# Editing an antibody Fv against a Paenibacillus PepSY domain-containing protein

The starting design is an antibody Fv that sits across strands, loops and a short stretch of helix in a PepSY domain-containing protein from Paenibacillus. All structures and binding effects here are computed predictions, with no experimental measurements behind them.

Target: MEKQAKISKEKSNALALEQVKGTVNQTELEDENGAIVYSVEITNNKKEVTEVKVDAVTGKIVKVEKADASDSDSNQAEDTETADE

Starting design: VH: EVQLQESGPGLVKPSETLSLTCTVSGFTFSKYSISWVRQPPGKGLEWLGVMYPDGETDYNSVFKSRLTISKDNSKNQVSLKLSSVTAADTAVYYCARNEFFYGTPEYWGQGTLVTVSS VL: DIVLTQSPDSLAVSLGERATINCRASESLYDGLYGDLHWFQQKPGQPPKLLIYRASTRASGIPDRFSGSGSRTDFTLTISSLQAEDVAVYYCHQDTYYGDTFGGGTKVEIK

Predicted starting complex, target first:
């Protein structure tokens, strides 16, 4: 499998921060069905955590999803509002 | 559909505790902050405090000594308690959820009027 | 605490004319990327409605005649062509890590 990331982790963080206000906690490069994405985790000033998936080749925002601020309540349904089209 | 609804007694006696509940639906309650805001009749908006997803709170410093915000995840409820009320605490009380991408209150309840009177 | 000072307290504007509302923060709201200043509209008997967030971005469904500008301490809401349904009280709001505060409000009326 050939990996073709064309944008940097730092650029991916900047693109995600244009969508979601906050501080980047971590960024991981992932392989999703042969597509390479950065998964950028951002915490806002209200302690809400958002995961933003950025296409590592194009920089397009693929998905935006709210996540738990902690692991203490794993039985909550995920709240998904997506910016990808 | 995101919905918030305030409920509680409409009349509270001076020196007693005002107690309100915000019941939410249409989103995963544990992932969002819920804020309390009030508005005295004919006056402006006053931010009271916030319940964070992790269960911590922050309060407006003016009210901090009298104010407690708590939540019950199993009931999708955030509660507000304001102790030692006076006529100055008469207001419409709102709960609100932040905008999805930013920490700005976008979804508001209809508000509930609480009157402090003998 | 950050104090938001709105001016004017009220204004009367003819239909179709420009209304300008100012909000001044006691401390800079710049956080490295954004202005943490937002604008709300409130009509009688209704909860506040978000108009503009992050100084200049219109919320979903808000008409183009509403625009926001400014940075750091000085912010402006502009209604480019006032319509009858724009009669309301307008509030600025900030949500920095220091906590949230609202401005005192500006009542907009038809002249």
């Amino acid at each position: 499998m050939e990996k073709q990331a064309k944008i940097s982790k730092e650029k991916s963080n900047a693109l995600a921060l244009e969508q979601v206000k906050g501080t980047v906690n971590q960024t991981e490069l992932e392989d999703e069905n042969g597509a390479i994405v950065y998964s950028v985790e951002i915490t806002n000033n209200k302690k809400e955590v958002t995961e933003v998936k950025v296409d590592a080749v194009t920089g397009k925002i693929v998905k935006v999803e709210k996540a738990d601020a902690s692991d203490s309540d794993s039985n909550q349904a995920e709240d998904t509002e997506t910016a990808d089209e | 559909e995101v919905q918030l609804q305030e409920s509680g007694p409409g009349l509270v006696k001076p020196s007693e505790t005002l107690s309100l509940t915000c019941t939410v639906s249409g989103f995963t309650f544990s992932k969002y902050s819920i804020s309390w805001v009030r508005q005295p009749p004919g006056k402006g908006l006053e931010w009271l405090g916030v319940m964070y997803p992790d269960g911590e709170t922050d309060y407006n410093s003016v009210f901090k000594s009298r104010l407690t915000i708590s939540k019950d995840n199993s009931k999708n409820q955030v509660s507000l308690k304001l102790s030692s009320v006076t006529a100055a605490d008469t207001a419409v009380y709102y709960c609100a959820r932040n905008e999805f991408f930013y920490g700005t209150p976008e979804y508001w309840g209809q508000g509930t009027l609480v009157t402090v009177s003998s | 605490d950050i104090v938001l000072t709105q001016s004017p307290d009220s204004l009367a504007v003819s239909l179709g004319e420009r209304a300008t509302i100012n909000c001044r923060a006691s401390e800079s709201l710049y956080d490295g990327l954004y202005g943490d200043l937002h604008w709300f509209q409130q009509k009688p008997g209704q909860p506040p409605k978000l108009l503009i967030y992050r100084a200049s971005t219109r919320a979903s469904g808000i008409p183009d005649r509403f625009s926001g500008s400014g940075s750091r301490t000085d912010f402006t809401l502009t209604i480019s062509s006032l319509q009858a349904e724009d009669v309301a009280v307008y509030y600025c709001h900030q949500d920095t890590y220091y906590g949230d505060t609202f401005g005192g409000g500006t009542k907009v009326e038809i002249k």

Numbering runs sequentially along each chain and follows no antibody scheme. Antibody residues are marked heavy or light; unmarked residues belong to the target.

In CDR-H3, heavy F100 lies against V64, E65 and K66, while heavy F101 forms a backbone hydrogen bond with K21. CDR-H1 reaches K46, E48 and the stretch from K66 to D68, and CDR-H2 covers K46 to E48. Acidic side chains meet the target's lysines: heavy D54 and heavy E56 pair with K47, light D36 and light D95 with K21, and light D100 with K46.

Each design is compared with the parent sequence, meaning the best one so far.

## 1. Heavy G103->R

Versus the parent sequence, the heavy G103->R design is predicted to be a far weaker binder. This CDR-H3 glycine grazes N44, N45 and K46. Arginine plausibly crowds that loop and brings positive charge near K46, but the design has no reliable pose to confirm this.

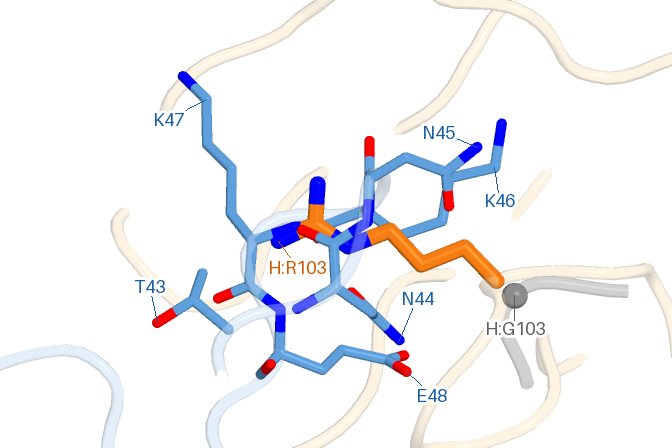
Heavy G103->R overlaid on the parent's pose near N44, N45 and K46, with the old residue gray, the new one orange and target residues blue. In every panel, a dashed line is a polar contact in that particular model; the discussion ignores those that don't recur across predictions.

## 2. Heavy T28->E

Relative to the parent sequence, heavy T28->E makes the modelled interaction much weaker. The CDR-H1 threonine hydrogen-bonds to the backbone of A77. Glutamate's placement is uncertain, but its side chain cannot donate that bond and may be repelled by E78 and D79.

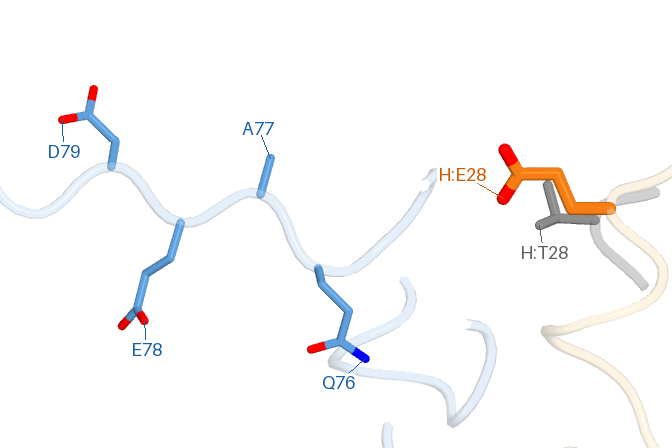
Heavy T28->E with target residues Q76 to D79.

## 3. Heavy N98->T/F100->Y/F101->G

If heavy N98->T/F100->Y/F101->G is made, binding is expected to be poorer. In the parent, heavy N98 hydrogen-bonds to E48 and both phenylalanines rest against V64. The edits shorten the polar side chain, add a hydroxyl to one ring and remove the other. No dependable pose emerges, and this design alone cannot apportion the loss.

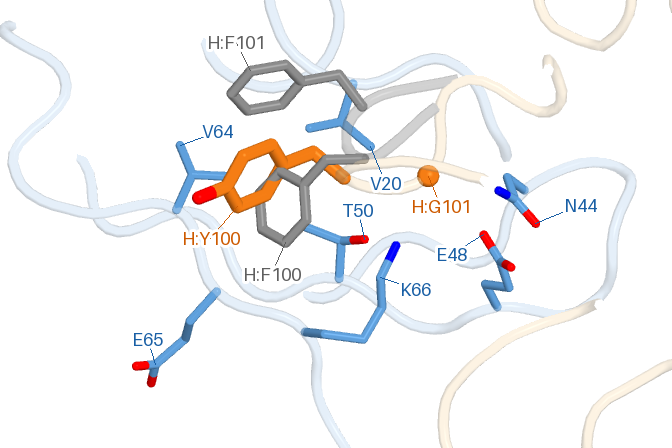
Heavy F100->Y/F101->G with E48, V64, E65 and K66.

## 4. Heavy S33->R

The heavy S33->R design is predicted to bind far more weakly than the parent sequence. This CDR-H1 serine bonds to the K46 backbone through its hydroxyl and to E48 through its own backbone. Arginine is probably too long for so close a fit, though the resulting complex cannot be modelled with confidence.

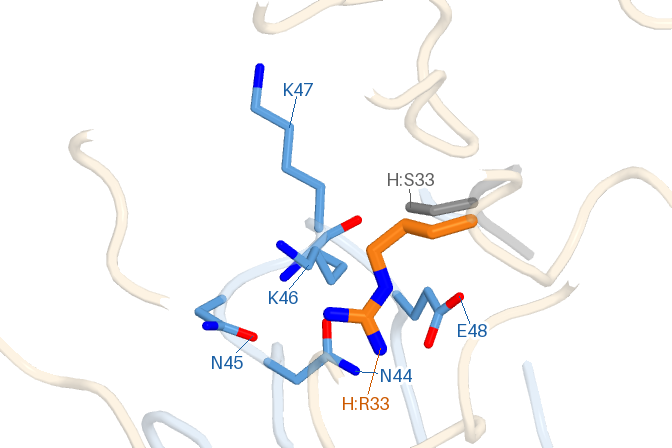
Heavy S33->R overlaid on the parent's pose beside K46, K47 and E48.

## 5. Heavy K31->N

Heavy K31->N greatly weakens the computed interaction relative to the parent sequence. The CDR-H1 lysine lies along K66, A67 and D68 and hydrogen-bonds to the K66 backbone. Asparagine gives no trustworthy pose; it may lack the reach, or the positive charge that suits D68.

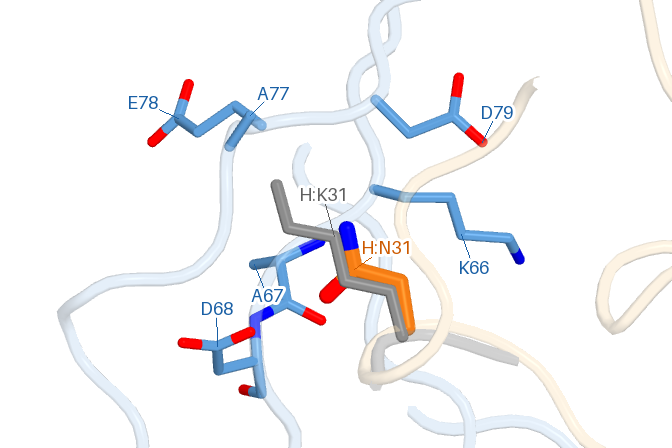
Heavy K31->N overlaid on the parent's pose with K66, A67 and D68.

## 6. Heavy F101->G

With heavy F101->G, binding is expected to be comparable, and the parent sequence stays. The phenylalanine contacts Q19, V64 and A83, whereas glycine only brushes V20, K21, N44, T50 and K66. The ring appears dispensable despite its contacts, which suggests that the loss in design 3 comes from the other edits or from their combination.

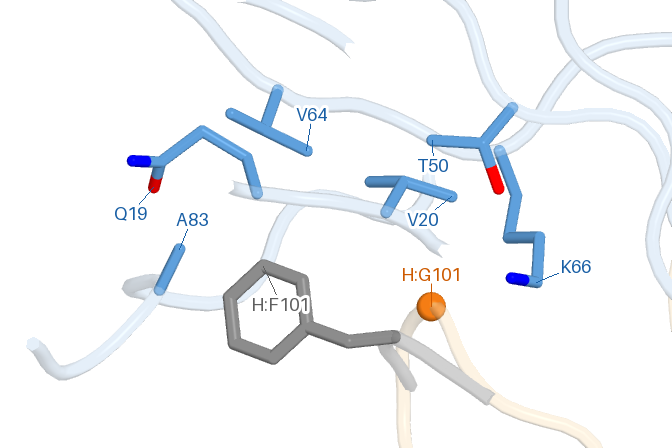
Heavy F101->G with Q19, V20, V64 and A83.

## 7. Light Y97->I

Versus the parent sequence, the light Y97->I design is predicted to be the stronger binder. The CDR-L3 tyrosine rests on N45, while isoleucine makes no consistent target contact in this model. Elsewhere, heavy T28 and heavy Y102 lose their hydrogen bonds to the backbones of A77 and Q19, respectively, and light R54 settles against K21 despite their like charges. These contacts do not explain the gain. The edit is carried forward.

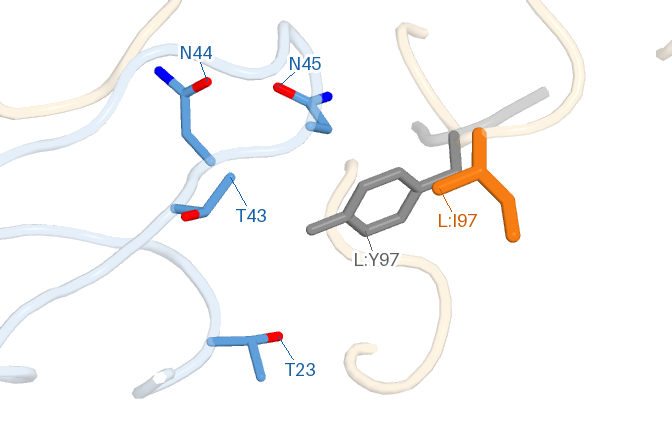
Light Y97->I with T23, T43, N44 and N45.

## 8. Heavy F29->L/heavy Y32->F/light L33->R

Relative to the parent sequence, heavy F29->L/heavy Y32->F/light L33->R makes the predicted interaction much stronger. Heavy position 29 has no lasting target contact before or after. Heavy F32, lacking the hydroxyl, keeps the tyrosine's contact with K66 but not with D79. Light R33 skims L17 and E18, where the parent's leucine has no stable contact.

Nearby in CDR-H1, heavy S30 gains packing and a hydrogen bond with D68, plus a backbone bond with A69, while heavy K31 loses its bond to the K66 backbone. A better seated loop may explain the gain, but no single edit can be credited. All three enter the parent sequence.

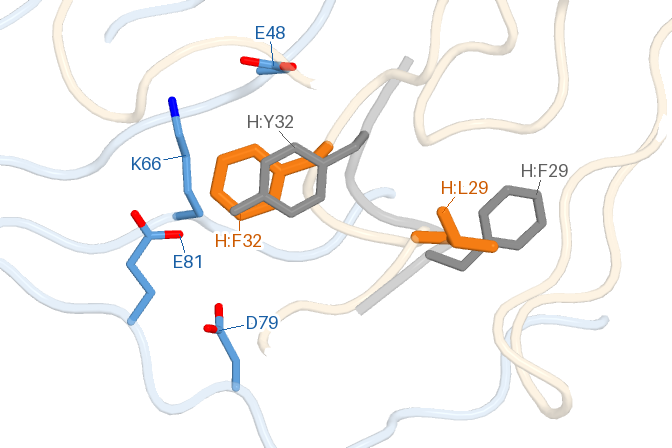
Heavy F29->L/Y32->F with E48, K66, D79 and E81.

## 9. Heavy T28->S

If heavy T28->S is made, predicted binding is about the same, so the edit is not kept. Both residues only graze D68. Serine preserves the hydroxyl, and threonine's extra methyl group seems to add little.

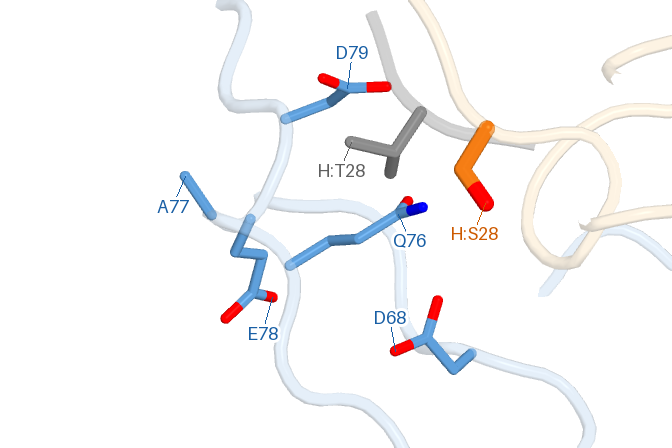
Heavy T28->S with D68 and Q76 to D79.

## 10. Light D36->N

The light D36->N design is predicted to bind about as well as the parent sequence. A salt bridge from CDR-L1 to K21 becomes a hydrogen bond to the same lysine, so a neutral polar partner apparently suffices here. The parent keeps its aspartate.

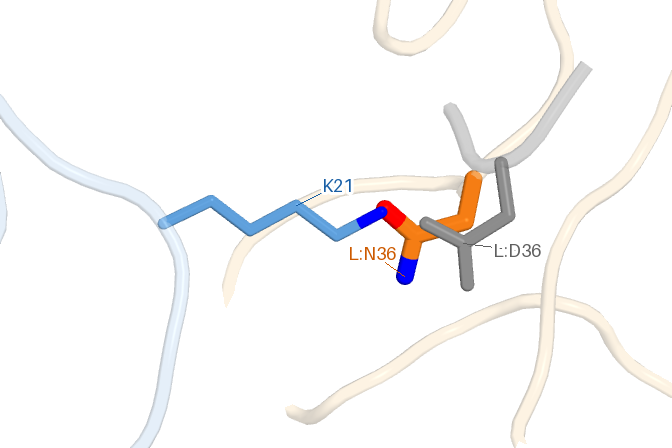
Light D36->N with K21.

## 11. Heavy S33->G/F100->I/Y107->D

Heavy S33->G/F100->I/Y107->D makes the modelled interaction far weaker than that of the parent sequence. The edits remove the hydroxyl that bonds to K46, replace the ring lying on V64 to K66, and add a charge at a CDR-H3 position with no regular target contact. Any of these could matter, and no reliable pose separates them.

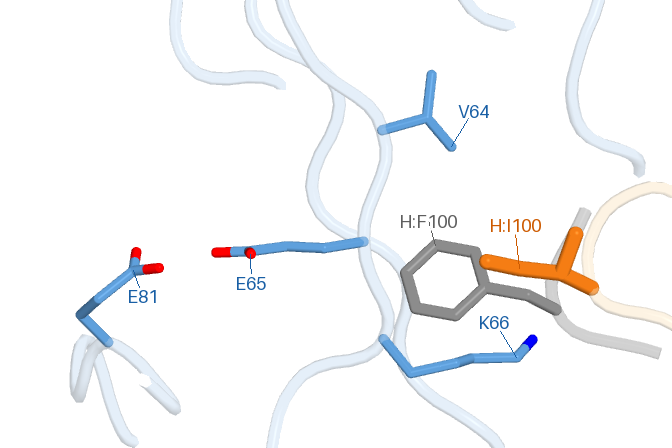
Heavy F100->I with V64, E65, K66 and E81.

## 12. Light R54->E

With light R54->E, binding is expected to be better. In the parent sequence, this CDR-L2 arginine makes only glancing contact with K21, another positive residue. Glutamate lies against that lysine and forms a salt bridge, so the gain plausibly comes from turning repulsion into attraction. The edit is carried forward.

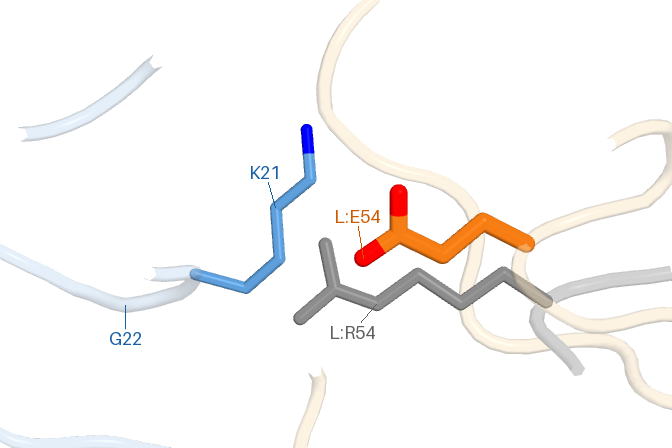
Light R54->E with K21 and G22.

## 13. Heavy F27->Y

Versus the parent sequence, the heavy F27->Y design is predicted to be a much weaker binder. Neither ring holds a contact with the target, and heavy F32 even gains packing against E48, so the contacts leave the loss unexplained. The added hydroxyl might disturb how CDR-H1 folds.

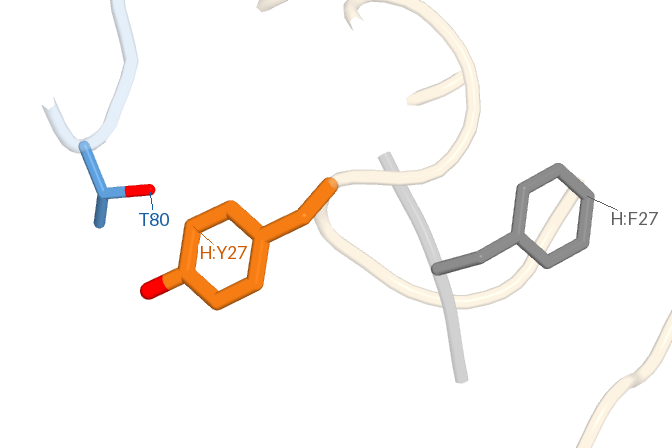
Heavy F27->Y with T80, the parent overlaid on the new pose.

## 14. Heavy F100->Y

Relative to the parent sequence, heavy F100->Y weakens the computed interaction. Tyrosine keeps the backbone bond to K66 and adds another hydrogen bond to that residue, but trades packing on V64 and E65 for E81 and A83. Light I97 also loses a contact with N45 that it makes in the current parent. The extra bond apparently does not repay the lost strand packing.

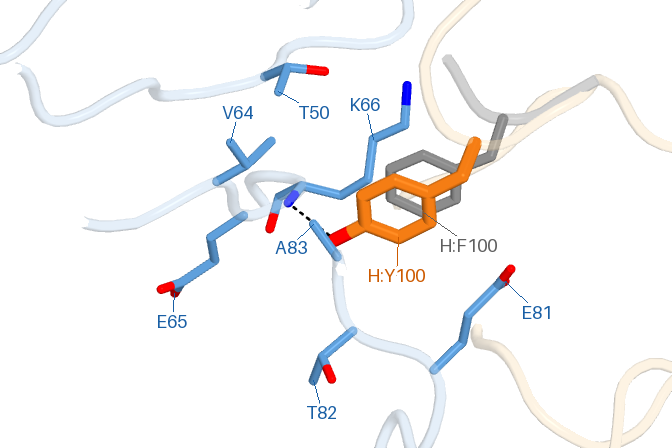
Heavy F100->Y with V64, E65, K66, E81 and A83.

## 15. Heavy N98->Y/heavy F100->Y/light Y34->W

If heavy N98->Y/heavy F100->Y/light Y34->W is made, binding is expected to be far poorer. Heavy Y98 presses against K46, where asparagine only skims K46 and E48. Heavy Y100 again gains a bond to K66 and loses V64, and light W34 gives up the tyrosine's faint contact with G22 and T23. Design 14 suggests that heavy Y100 contributes to the loss; the other two enlargements are not tested alone.

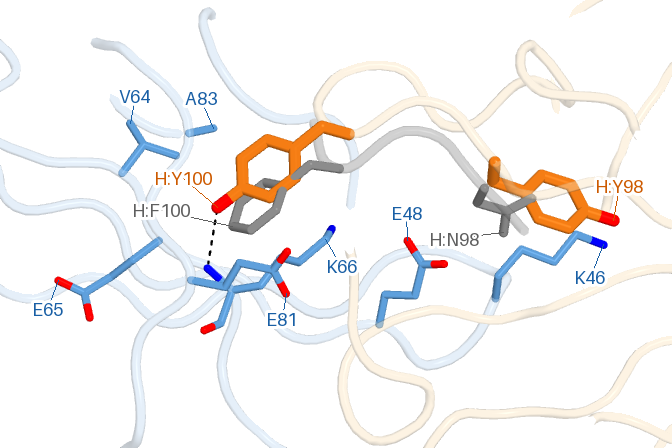
Heavy N98->Y/F100->Y with K46, E48 and V64 to K66.

## 16. Heavy F100->G

The heavy F100->G design is predicted to bind far more weakly than the parent sequence. Glycine retains the backbone bond to K66 but none of the packing on V64 to K66, and the pose shifts. Heavy S33 exchanges its bond to K46 for one to E48, heavy F101 moves from Q19 to V20, and light I97 leaves N45. The ring therefore seems to hold the wider interface in register.

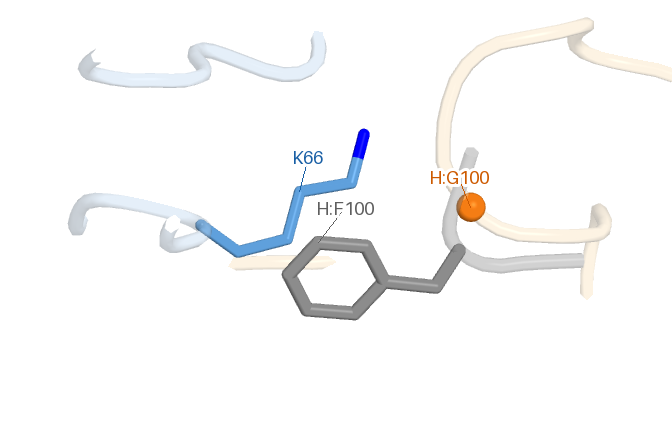
Heavy F100->G with K66, the parent overlaid on the new pose.

## The best design and what the target favors

Design 12 is the best overall and is predicted to bind far better than the start. It carries heavy F29->L/Y32->F and light L33->R/R54->E/Y97->I.

Final sequence: VH: EVQLQESGPGLVKPSETLSLTCTVSGFTLSKFSISWVRQPPGKGLEWLGVMYPDGETDYNSVFKSRLTISKDNSKNQVSLKLSSVTAADTAVYYCARNEFFYGTPEYWGQGTLVTVSS VL: DIVLTQSPDSLAVSLGERATINCRASESLYDGRYGDLHWFQQKPGQPPKLLIYEASTRASGIPDRFSGSGSRTDFTLTISSLQAEDVAVYYCHQDTIYGDTFGGGTKVEIK

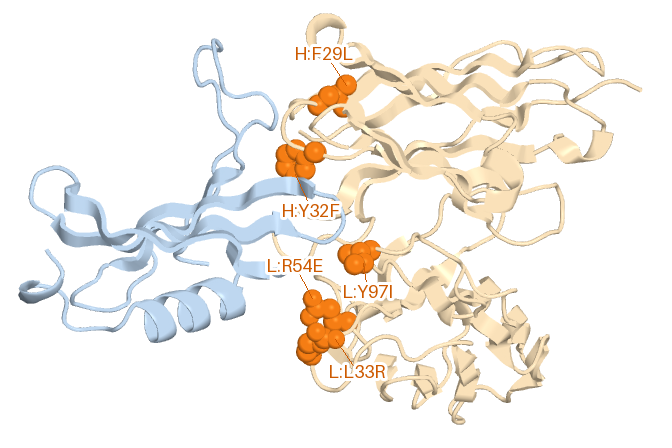
The final complex, with the target pale blue, the binder pale orange and side chains that differ from the start as orange spheres.

The predictions favor phenylalanine at heavy 100, lying across V64, E65 and K66, while the neighboring ring at heavy 101 appears optional. In CDR-H1 they favor a small serine at heavy 33 against K46 and E48, a long lysine at heavy 31 along K66 and D68, and a loop shape that lets heavy S30 reach D68 and A69.

On the light chain, acidic or polar residues suit the target's lysines. Glutamate is preferred to arginine at light 54 beside K21, and either aspartate or asparagine serves at light 36. Light D100 keeps its salt bridge with K46, and heavy Y52 and heavy P53 still cover K46 to E48, though none of these three is tested.

The predictions disfavor arginine at heavy 33 or heavy 103, close to N44 through E48, and glutamate at heavy 28. They also disfavor removing the ring at heavy 100, or adding a hydroxyl to the phenylalanine there or at heavy 27.